Tuning a minibinder against a Eubacteriales nitroreductase

The surface covered by this binder was a patch of loops on a nitroreductase from Eubacteriales. It was rich in arginine, with phenylalanine, histidine and serine among the other side chains. The binder was a helical miniprotein of 64 residues. All structures and gains or losses in binding described here came from computation, and none was checked by experiment.

Target sequence: MEDFMKLVRERYSERRFDRSREVESEKLAQLLEAARLAPTACNDQAWRIYVLGGQSGEQTTRAATRSYFHAPLHLLLCAVDDQAWRRSTDGFSTADIDIGIVGTHIVLAAEAQELKSCIICAFDPDVLRKEVPLPAEVRPVMLLAIGYPSERSAPGPRHSVRKSLDELVRSV

Starting binder: GREDFDEAVEALREAATANSGDRYAQQKEVERDADIAYDLHEELGLDEEAEDMIISAAELFWSG

The predicted pose of the binder on its target:
């Protein structure tokens, strides 16, 4: 329990990556394995990940968002909407929930490997569809910037602002 | 020039710390001011230290 809670406490949104260090292929493989092992609704696994690394990955990411933060690696998490579970009573889709779960697995796996990450939703999905390019059946949901922290790395001032459990939790 | 960039970063900082009751309106102001600062950073060919000023100002609003 202490090892897991350490990851949860230490994780923050990194925006000041060490530009001189790449992410090793072994560590990327561990991130993708953590994603593969993530639970999804009915185990439908209605997601795809696009690895945006190197010069072409940087070019694609910079075209789609101001928030690329000079990370050496970006993972684009896409939903495959037609494969996602939908609640029969009201049509609620779990596609974006599945992406949030997969993304969180990756974020914590990065933290466990001395990597940092930032979840980015402020991107232009039409640019990503054209520049990757993306097949028609996938929908971009989330970018993850991933890399080593720099000497300037620190949690932002809002990181420690946490509502109390009394506000967030109700026992019924 | 560089003075315009410094003013844009200050405007971003002011937007990020505004005591606003409308979080979505504040979000749009922060996004607009950040875009202006990033545009000037690129136009003027400024360095990483200058970009860090943008990030520091925006992080007064952004999550950590």
């Amino acid at each position: 329990m202490e090892d897991f809670m350490k990851l949860v406490r230490e994780r923050y949104s990194e925006r000041r990556f060490d530009r001189s260090r790449e992410v090793e292929s072994e560590k990327l493989a561990q991130l993708l394995e953590a994603a593969r092992l993530a639970p999804t609704a009915c185990n439908d696994q209605a997601w795809r990940i696009y690895v945006l690394g190197g010069q072409s990955g940087e070019q694609t990411t910079r075209a789609a968002t101001r928030s690329y933060f000079h990370a050496p690696l970006h993972l684009l998490l896409c939903a495959v909407d037609d494969q996602a579970w939908r609640r029969s009573t009201d049509g609620f889709s779990t596609a974006d929930i599945d992406i949030g779960i997969v993304g969180t697995h990756i974020v914590l796996a990065a933290e466990a490997q001395e990597l940092k990450s930032c979840i980015i939703c402020a991107f232009d999905p039409d640019v990503l569809r054209k520049e990757v390019p993306l097949p028609a059946e996938v929908r971009p949901v989330m970018l993850l910037a991933i890399g080593y922290p720099s000497e300037r790395s620190a949690p932002g001032p809002r990181h420690s602002v946490r509502k109390s459990l009394d506000e967030l939790v109700r026992s019924v | 020039g560089r003075e315009d960039f410094d003013e844009a970063v200050e405007a971003l900082r002011e937007a990020a710390t505004a005591n606003s009751g409308d979080r979505y309106a504040q979000q749009k102001e922060v996004e607009r001011d950040a875009d202006i600062a990033y545009d000037l950073h690129e136009e003027l060919g400024l360095d990483e230290e200058a970009e860090d000023m943008i990030i520091s100002a925006a992080e007064l609003f952004w999550s950590g």

In the starting model, binder helix 3 ran across target Arg15, Arg16, Arg19 and Arg152, helix 2 reached target Arg66, and the C-terminal loop lay near target Ser13, Phe69 and His159. Every substitution below was made in the binder, and each variant was built on the running best and compared with it.

The first variant combined I36R, A37S and S63D and was predicted to be tolerated, with no real change from the start. Positions 36 and 37 in helix 2 had no lasting target contact before or after. In the terminal loop, Ser63 had made a backbone hydrogen bond to target Arg15, whereas Asp63 formed a salt bridge with it. The charge pairing brought no net benefit in this combination, and the starting design remained the running best.

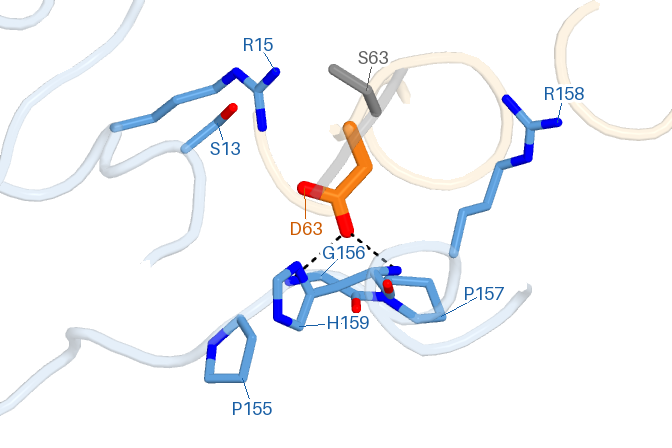
S63D near target Ser13, Arg15 and Arg158, with the old side chain in gray, the new one in orange and target residues in blue. Each close-up shows one of several predicted models, with close polar atoms joined by dashes; the text counts only contacts that most of the models share.

With E49R, D52S and I55V, all in helix 3, predicted affinity fell steeply, and the binder could not be placed reliably. Asp52 had formed a salt bridge with target Arg16, Ile55 had rested against target Arg15 and Arg16, and Glu49 had grazed target Arg152. Trading acids for a base and a neutral residue probably suited this positive surface poorly, though the shorter valine may also have contributed.

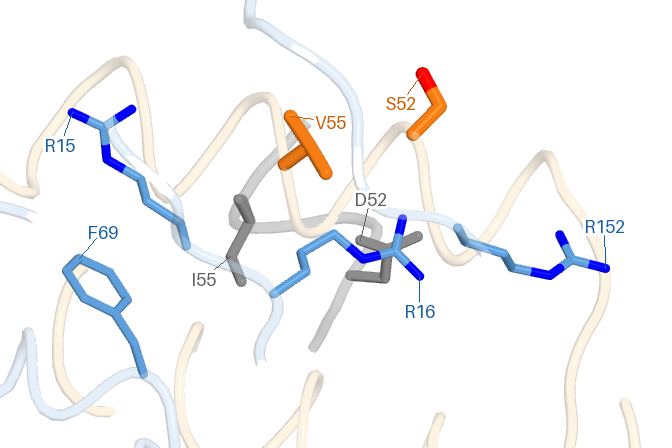
I55V and D52S with target Arg15, Arg16, Phe69 and Arg152.

A34L, D35N and S63D together were predicted to be advantageous. Position 34 stayed clear of the target, position 35 still only brushed target Arg66, and Asp63 kept the backbone hydrogen bond to target Arg15. The gains appeared elsewhere: binder Ile55 reached target Phe69, and binder Trp62 made a backbone hydrogen bond to target Arg158. The binder may have settled a little differently, but no single substitution could be credited. All three were carried forward in the new running best.

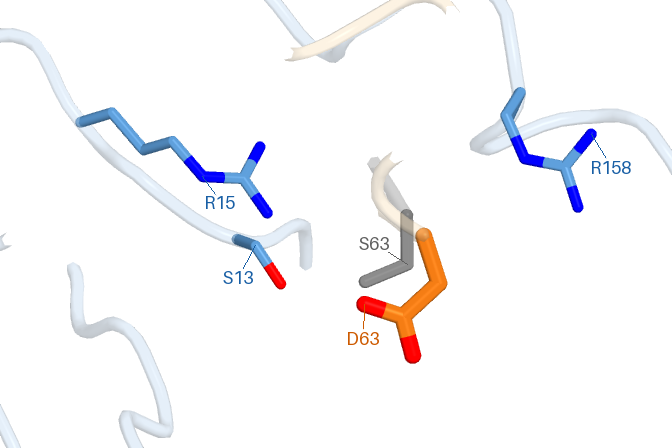
S63D beside target Ser13, Arg15 and Arg158.

E42R left predicted affinity about level. Glu42 in helix 2 had no steady partner, and the arginine lay near the like charge of target Arg62, while binder Asn35 moved against target Arg66. Any repulsion at this edge of the site was apparently small or offset. The substitution was not kept.

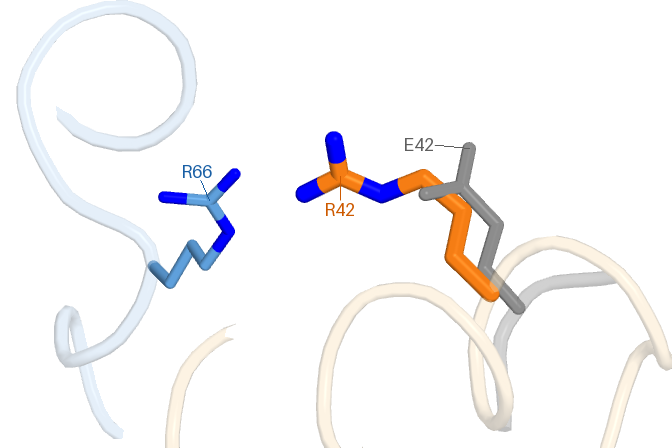
E42R shown with target Arg66.

Predicted affinity fell with E49Q, E59Q and W62D. Gln49 lost the faint contact with target Arg152. In helix 3, Glu59 had formed salt bridges with target Arg15 and Arg16; glutamine still touched the former and hydrogen bonded to the latter, but carried no charge. Asp62 made a backbone hydrogen bond to target Arg15 in place of the tryptophan's packing against that arginine and Phe69. Binder Asp63 gained a salt bridge to target Arg15, which evidently did not make up for the losses.

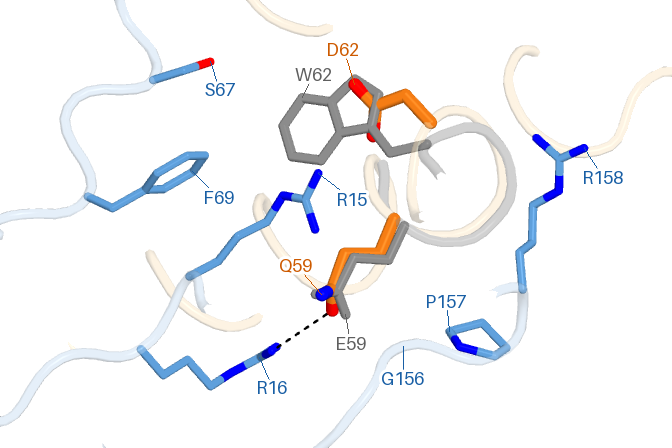
E59Q and W62D among target Arg15, Arg16, Ser67, Phe69 and Arg158.

The next variant, E42A, E48L and G64T, was predicted to be damaging. Position 42 remained out of contact. Leu48 in helix 3 lay against target Arg19 and Arg152 but could not form the salt bridges that glutamate had made with them. At the C terminus, Thr64 kept the glycine's backbone pairing with target Ser13 and added hydrogen bonds to target Arg11 and Arg162. The lost charge at position 48 was a plausible cause, although it was not tested alone.

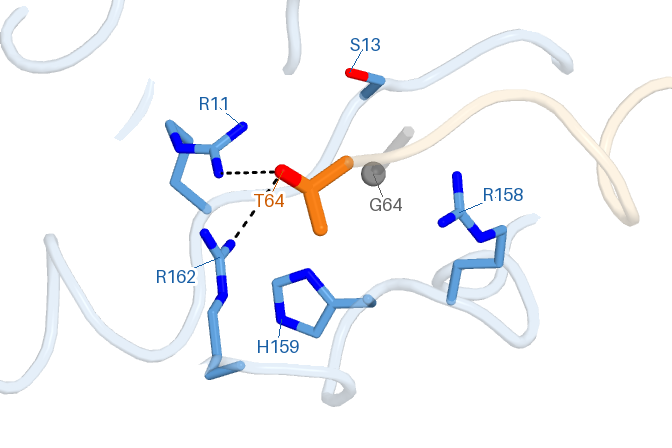
G64T with target Arg11, Ser13, Arg158, His159 and Arg162.

E48Q, E59Y and F61A were predicted to be severely damaging, and no dependable bound arrangement emerged. Glu48 and Glu59 had paired with target arginines at opposite ends of helix 3, and Phe61 had made a backbone hydrogen bond to target Arg158. Neutralizing both acids may have released the helix, while removing the phenylalanine ring could have disturbed the binder's own packing.

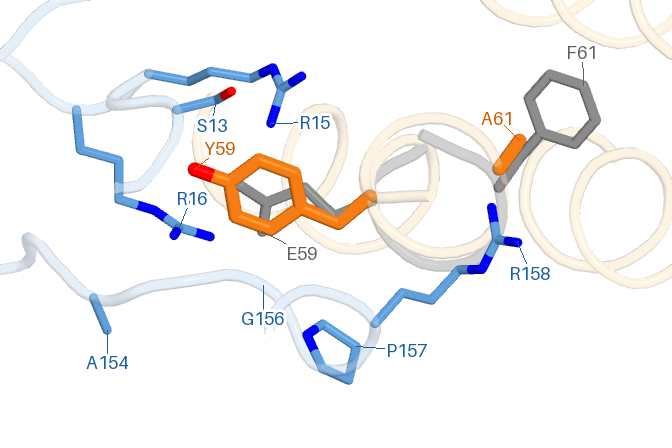
E59Y and F61A near target Arg15, Arg16, Pro157 and Arg158.

E42F was predicted to be tolerated. Where glutamate had made no steady contact, the ring leaned on target Arg62. Binder Asn35 also met target Arg66, but binder Glu48 lost its salt bridge to target Arg152. These changes may have cancelled, and the running best stayed as it was.

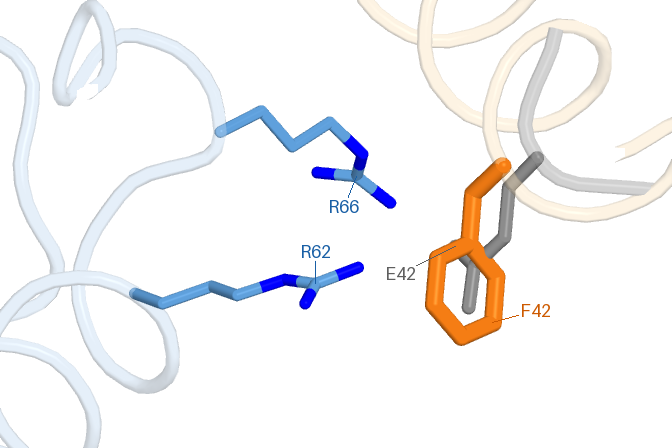
E42F alongside target Arg62 and Arg66.

With E49D alone, predicted affinity rose. Glu49 had only skimmed target Arg152, whereas aspartate formed a salt bridge with it. Since the charge was unchanged, the shorter side chain probably held its carboxylate in a more suitable place, with less flexibility to lose on binding. Farther along, binder Asp63 gained a hydrogen bond to target Ser13 and a salt bridge with target Arg15. This variant became the running best.

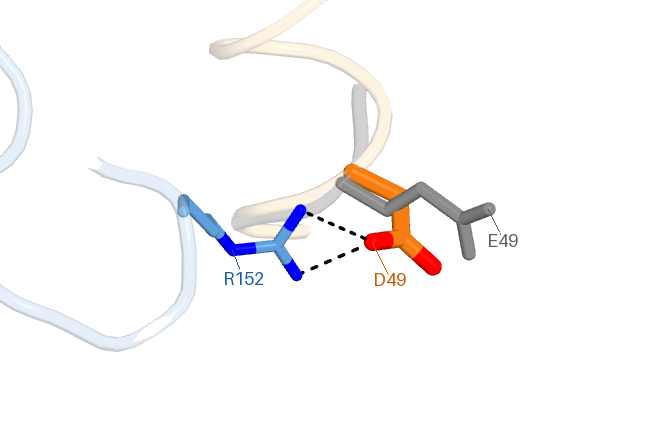
E49D next to target Arg152.

N35D, D49E and D63S restored three starting residues and were predicted to be damaging. Asp35 gained a salt bridge with target Arg66, but Glu49 returned to a marginal contact with target Arg152. Ser63 kept only the backbone hydrogen bond to target Arg15, giving up the salt bridge and the bond to target Ser13. This fitted the value of Asp49, without separating out what Asp63 contributed.

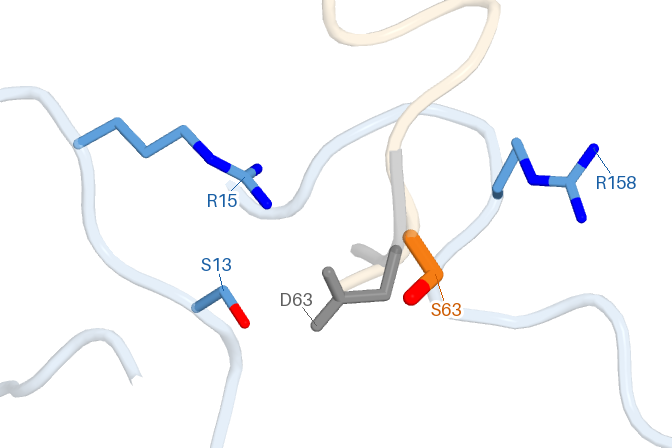
D63S with target Ser13, Arg15 and Arg158.

The single substitution W62V lowered predicted affinity. In the terminal loop, tryptophan had lain against target Arg15 and Phe69 and made a backbone hydrogen bond to target Arg158. Valine scarcely reached either arginine and lost the phenylalanine, and binder Asp63 let go of target Ser13. A broad aromatic ring can cover both an arginine and a neighboring ring, and valine was probably too small for that job.

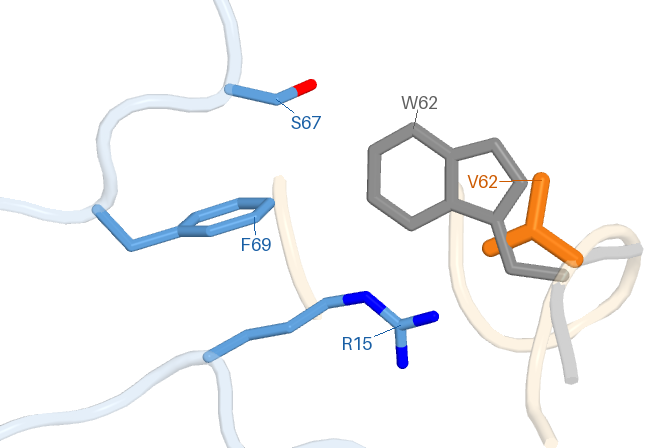
W62V facing target Arg15, Ser67 and Phe69.

A large fall in predicted affinity followed R23Q, I55K and S56E. Gln23 in helix 2 no longer placed a positive charge near target Arg158, which should have helped if anything. Lys55 hydrogen bonded to the backbone of target Arg15 and still touched Arg16, but lost the isoleucine's packing against Arg15 and Phe69. Glu56 hardly met target Arg16, to which serine had hydrogen bonded. Putting a cation into a greasy contact between arginines was a likely problem, though the loss at position 56 could have mattered too.

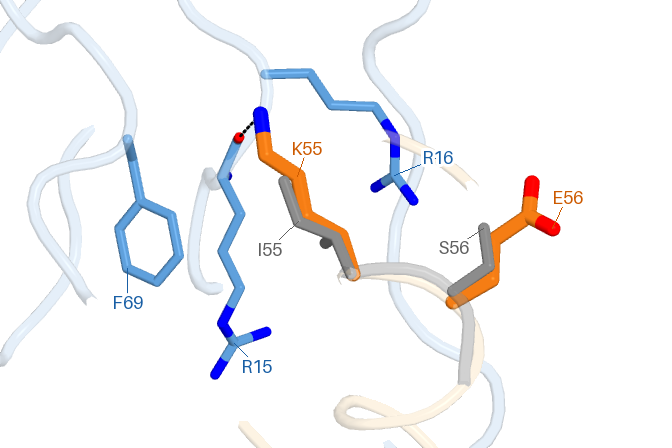
I55K and S56E against target Arg15, Arg16 and Phe69.

For D39E, W62R and D63E, the prediction was heavy damage. Glu39 in helix 2 preserved the salt bridge with target Arg66. Arg62 in the binder hydrogen bonded to target Ser67, but lost target Phe69 and brought its charge close to target Arg15. Glu63 formed its salt bridge with target Arg162 instead of Arg15 and lost the bond to target Ser13. Repulsion and the missing aromatic ring offered a reasonable explanation, with the longer acid at position 63 possibly adding to it.

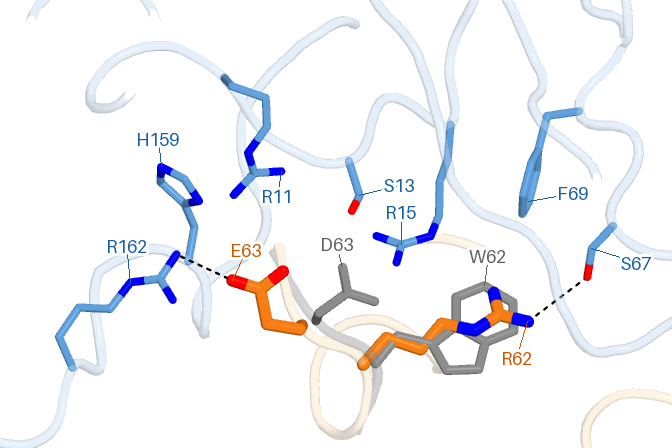
W62R and D63E with target Ser13, Arg15, Ser67, Phe69 and Arg162.

F61W was predicted to be damaging. This residue at the end of helix 3 kept its backbone hydrogen bond to target Arg158, but neighboring Trp62 lost its own. The bulkier ring may have nudged the terminal loop, although the contacts gave little else to go on.

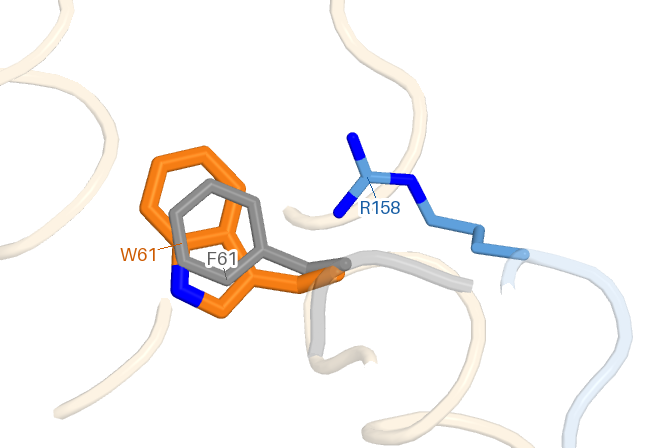
F61W beside target Arg158.

Predicted affinity held roughly steady with D52H. Histidine gave up the aspartate's salt bridge with target Arg16, yet stayed against that residue and added packing and a hydrogen bond with target Arg152. The new contacts apparently compensated, suggesting that this position did not strictly need an acid. Asp52 was retained.

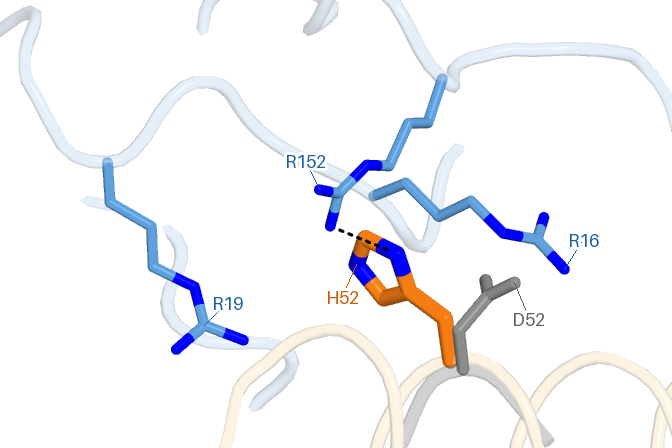
D52H among target Arg16, Arg19 and Arg152.

Y38P, D49K and I55V sent predicted affinity sharply down, leaving no trustworthy model of the complex. Tyr38 had rested on target Arg66, and proline would be expected to disrupt helix 2 as well as remove that ring. Lysine reversed the charge that had paired with target Arg152, and valine shortened the side chain that had reached target Phe69. Any of these could have contributed.

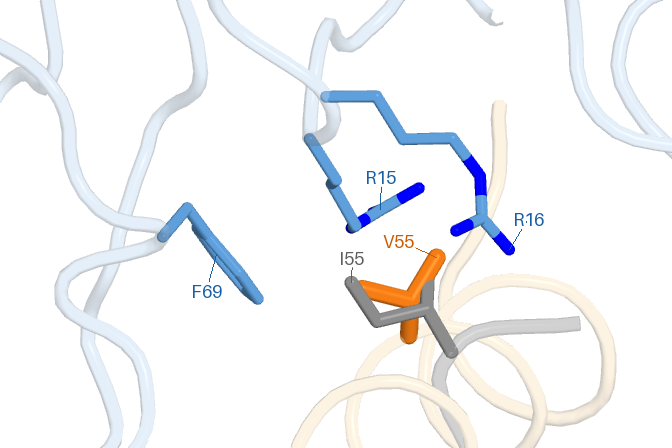
I55V with target Arg15, Arg16 and Phe69.

The combination of N35P, Y38P and L60I was also predicted to be highly damaging, and the binder's position became uncertain. Asn35 had only a slight contact with target Arg66, as had Leu60 with target Pro157 and Arg158, while Tyr38 had packed against Arg66. Proline cannot donate a helical backbone hydrogen bond, so two in close succession probably distorted helix 2.

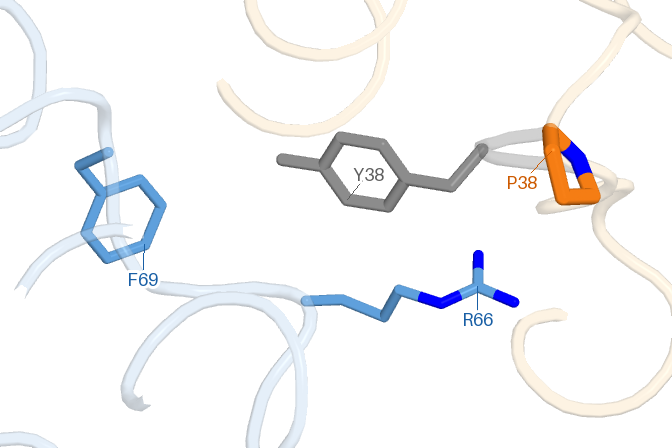
Y38P near target Arg66 and Phe69, with the variant superimposed on the earlier design's pose.

The best design overall was the E49D variant, which carried A34L, D35N, E49D and S63D relative to the start. Its predicted affinity was far above that of the starting design, and its interface was modelled with confidence.

Final binder: GREDFDEAVEALREAATANSGDRYAQQKEVERDLNIAYDLHEELGLDEDAEDMIISAAELFWDG

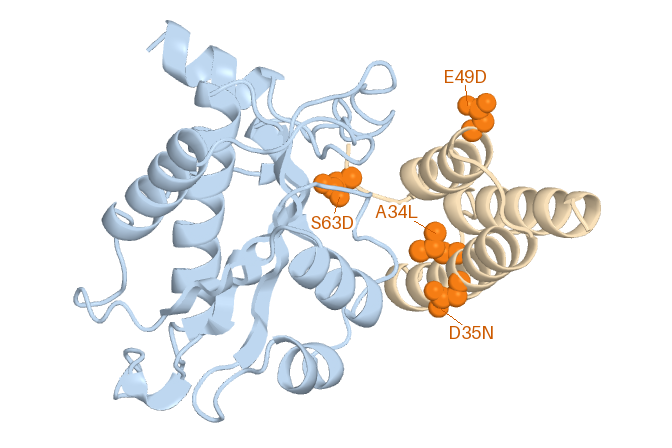
The whole final complex, with the target in pale blue, the binder in pale orange and side chains that differ from the start as orange spheres.

For this target, the predictions favored a binder with well-placed acids around a small hydrophobic contact. Glu48 and Glu51 paired with target Arg19, Glu48 and Asp49 with target Arg152, Glu59 with target Arg15 and Arg16, and Asp63 with target Arg15. Aspartate over glutamate at position 49 was the one gain shown in isolation. Position 62 favored a large aromatic side chain against target Arg15 and Phe69, and position 61 preferred phenylalanine to tryptophan. Ile55 shared that hydrophobic contact and Ser56 hydrogen bonded to target Arg16, while Tyr38 and Asp39 held target Arg66, though none of these was changed alone. Position 42 was permissive, and position 52 accepted histidine. The predictions argued against shrinking Trp62 and, from combined substitutions only, against neutralizing Glu48 or Glu59, placing positive charges at positions 49, 55 or 62, and putting proline into helix 2.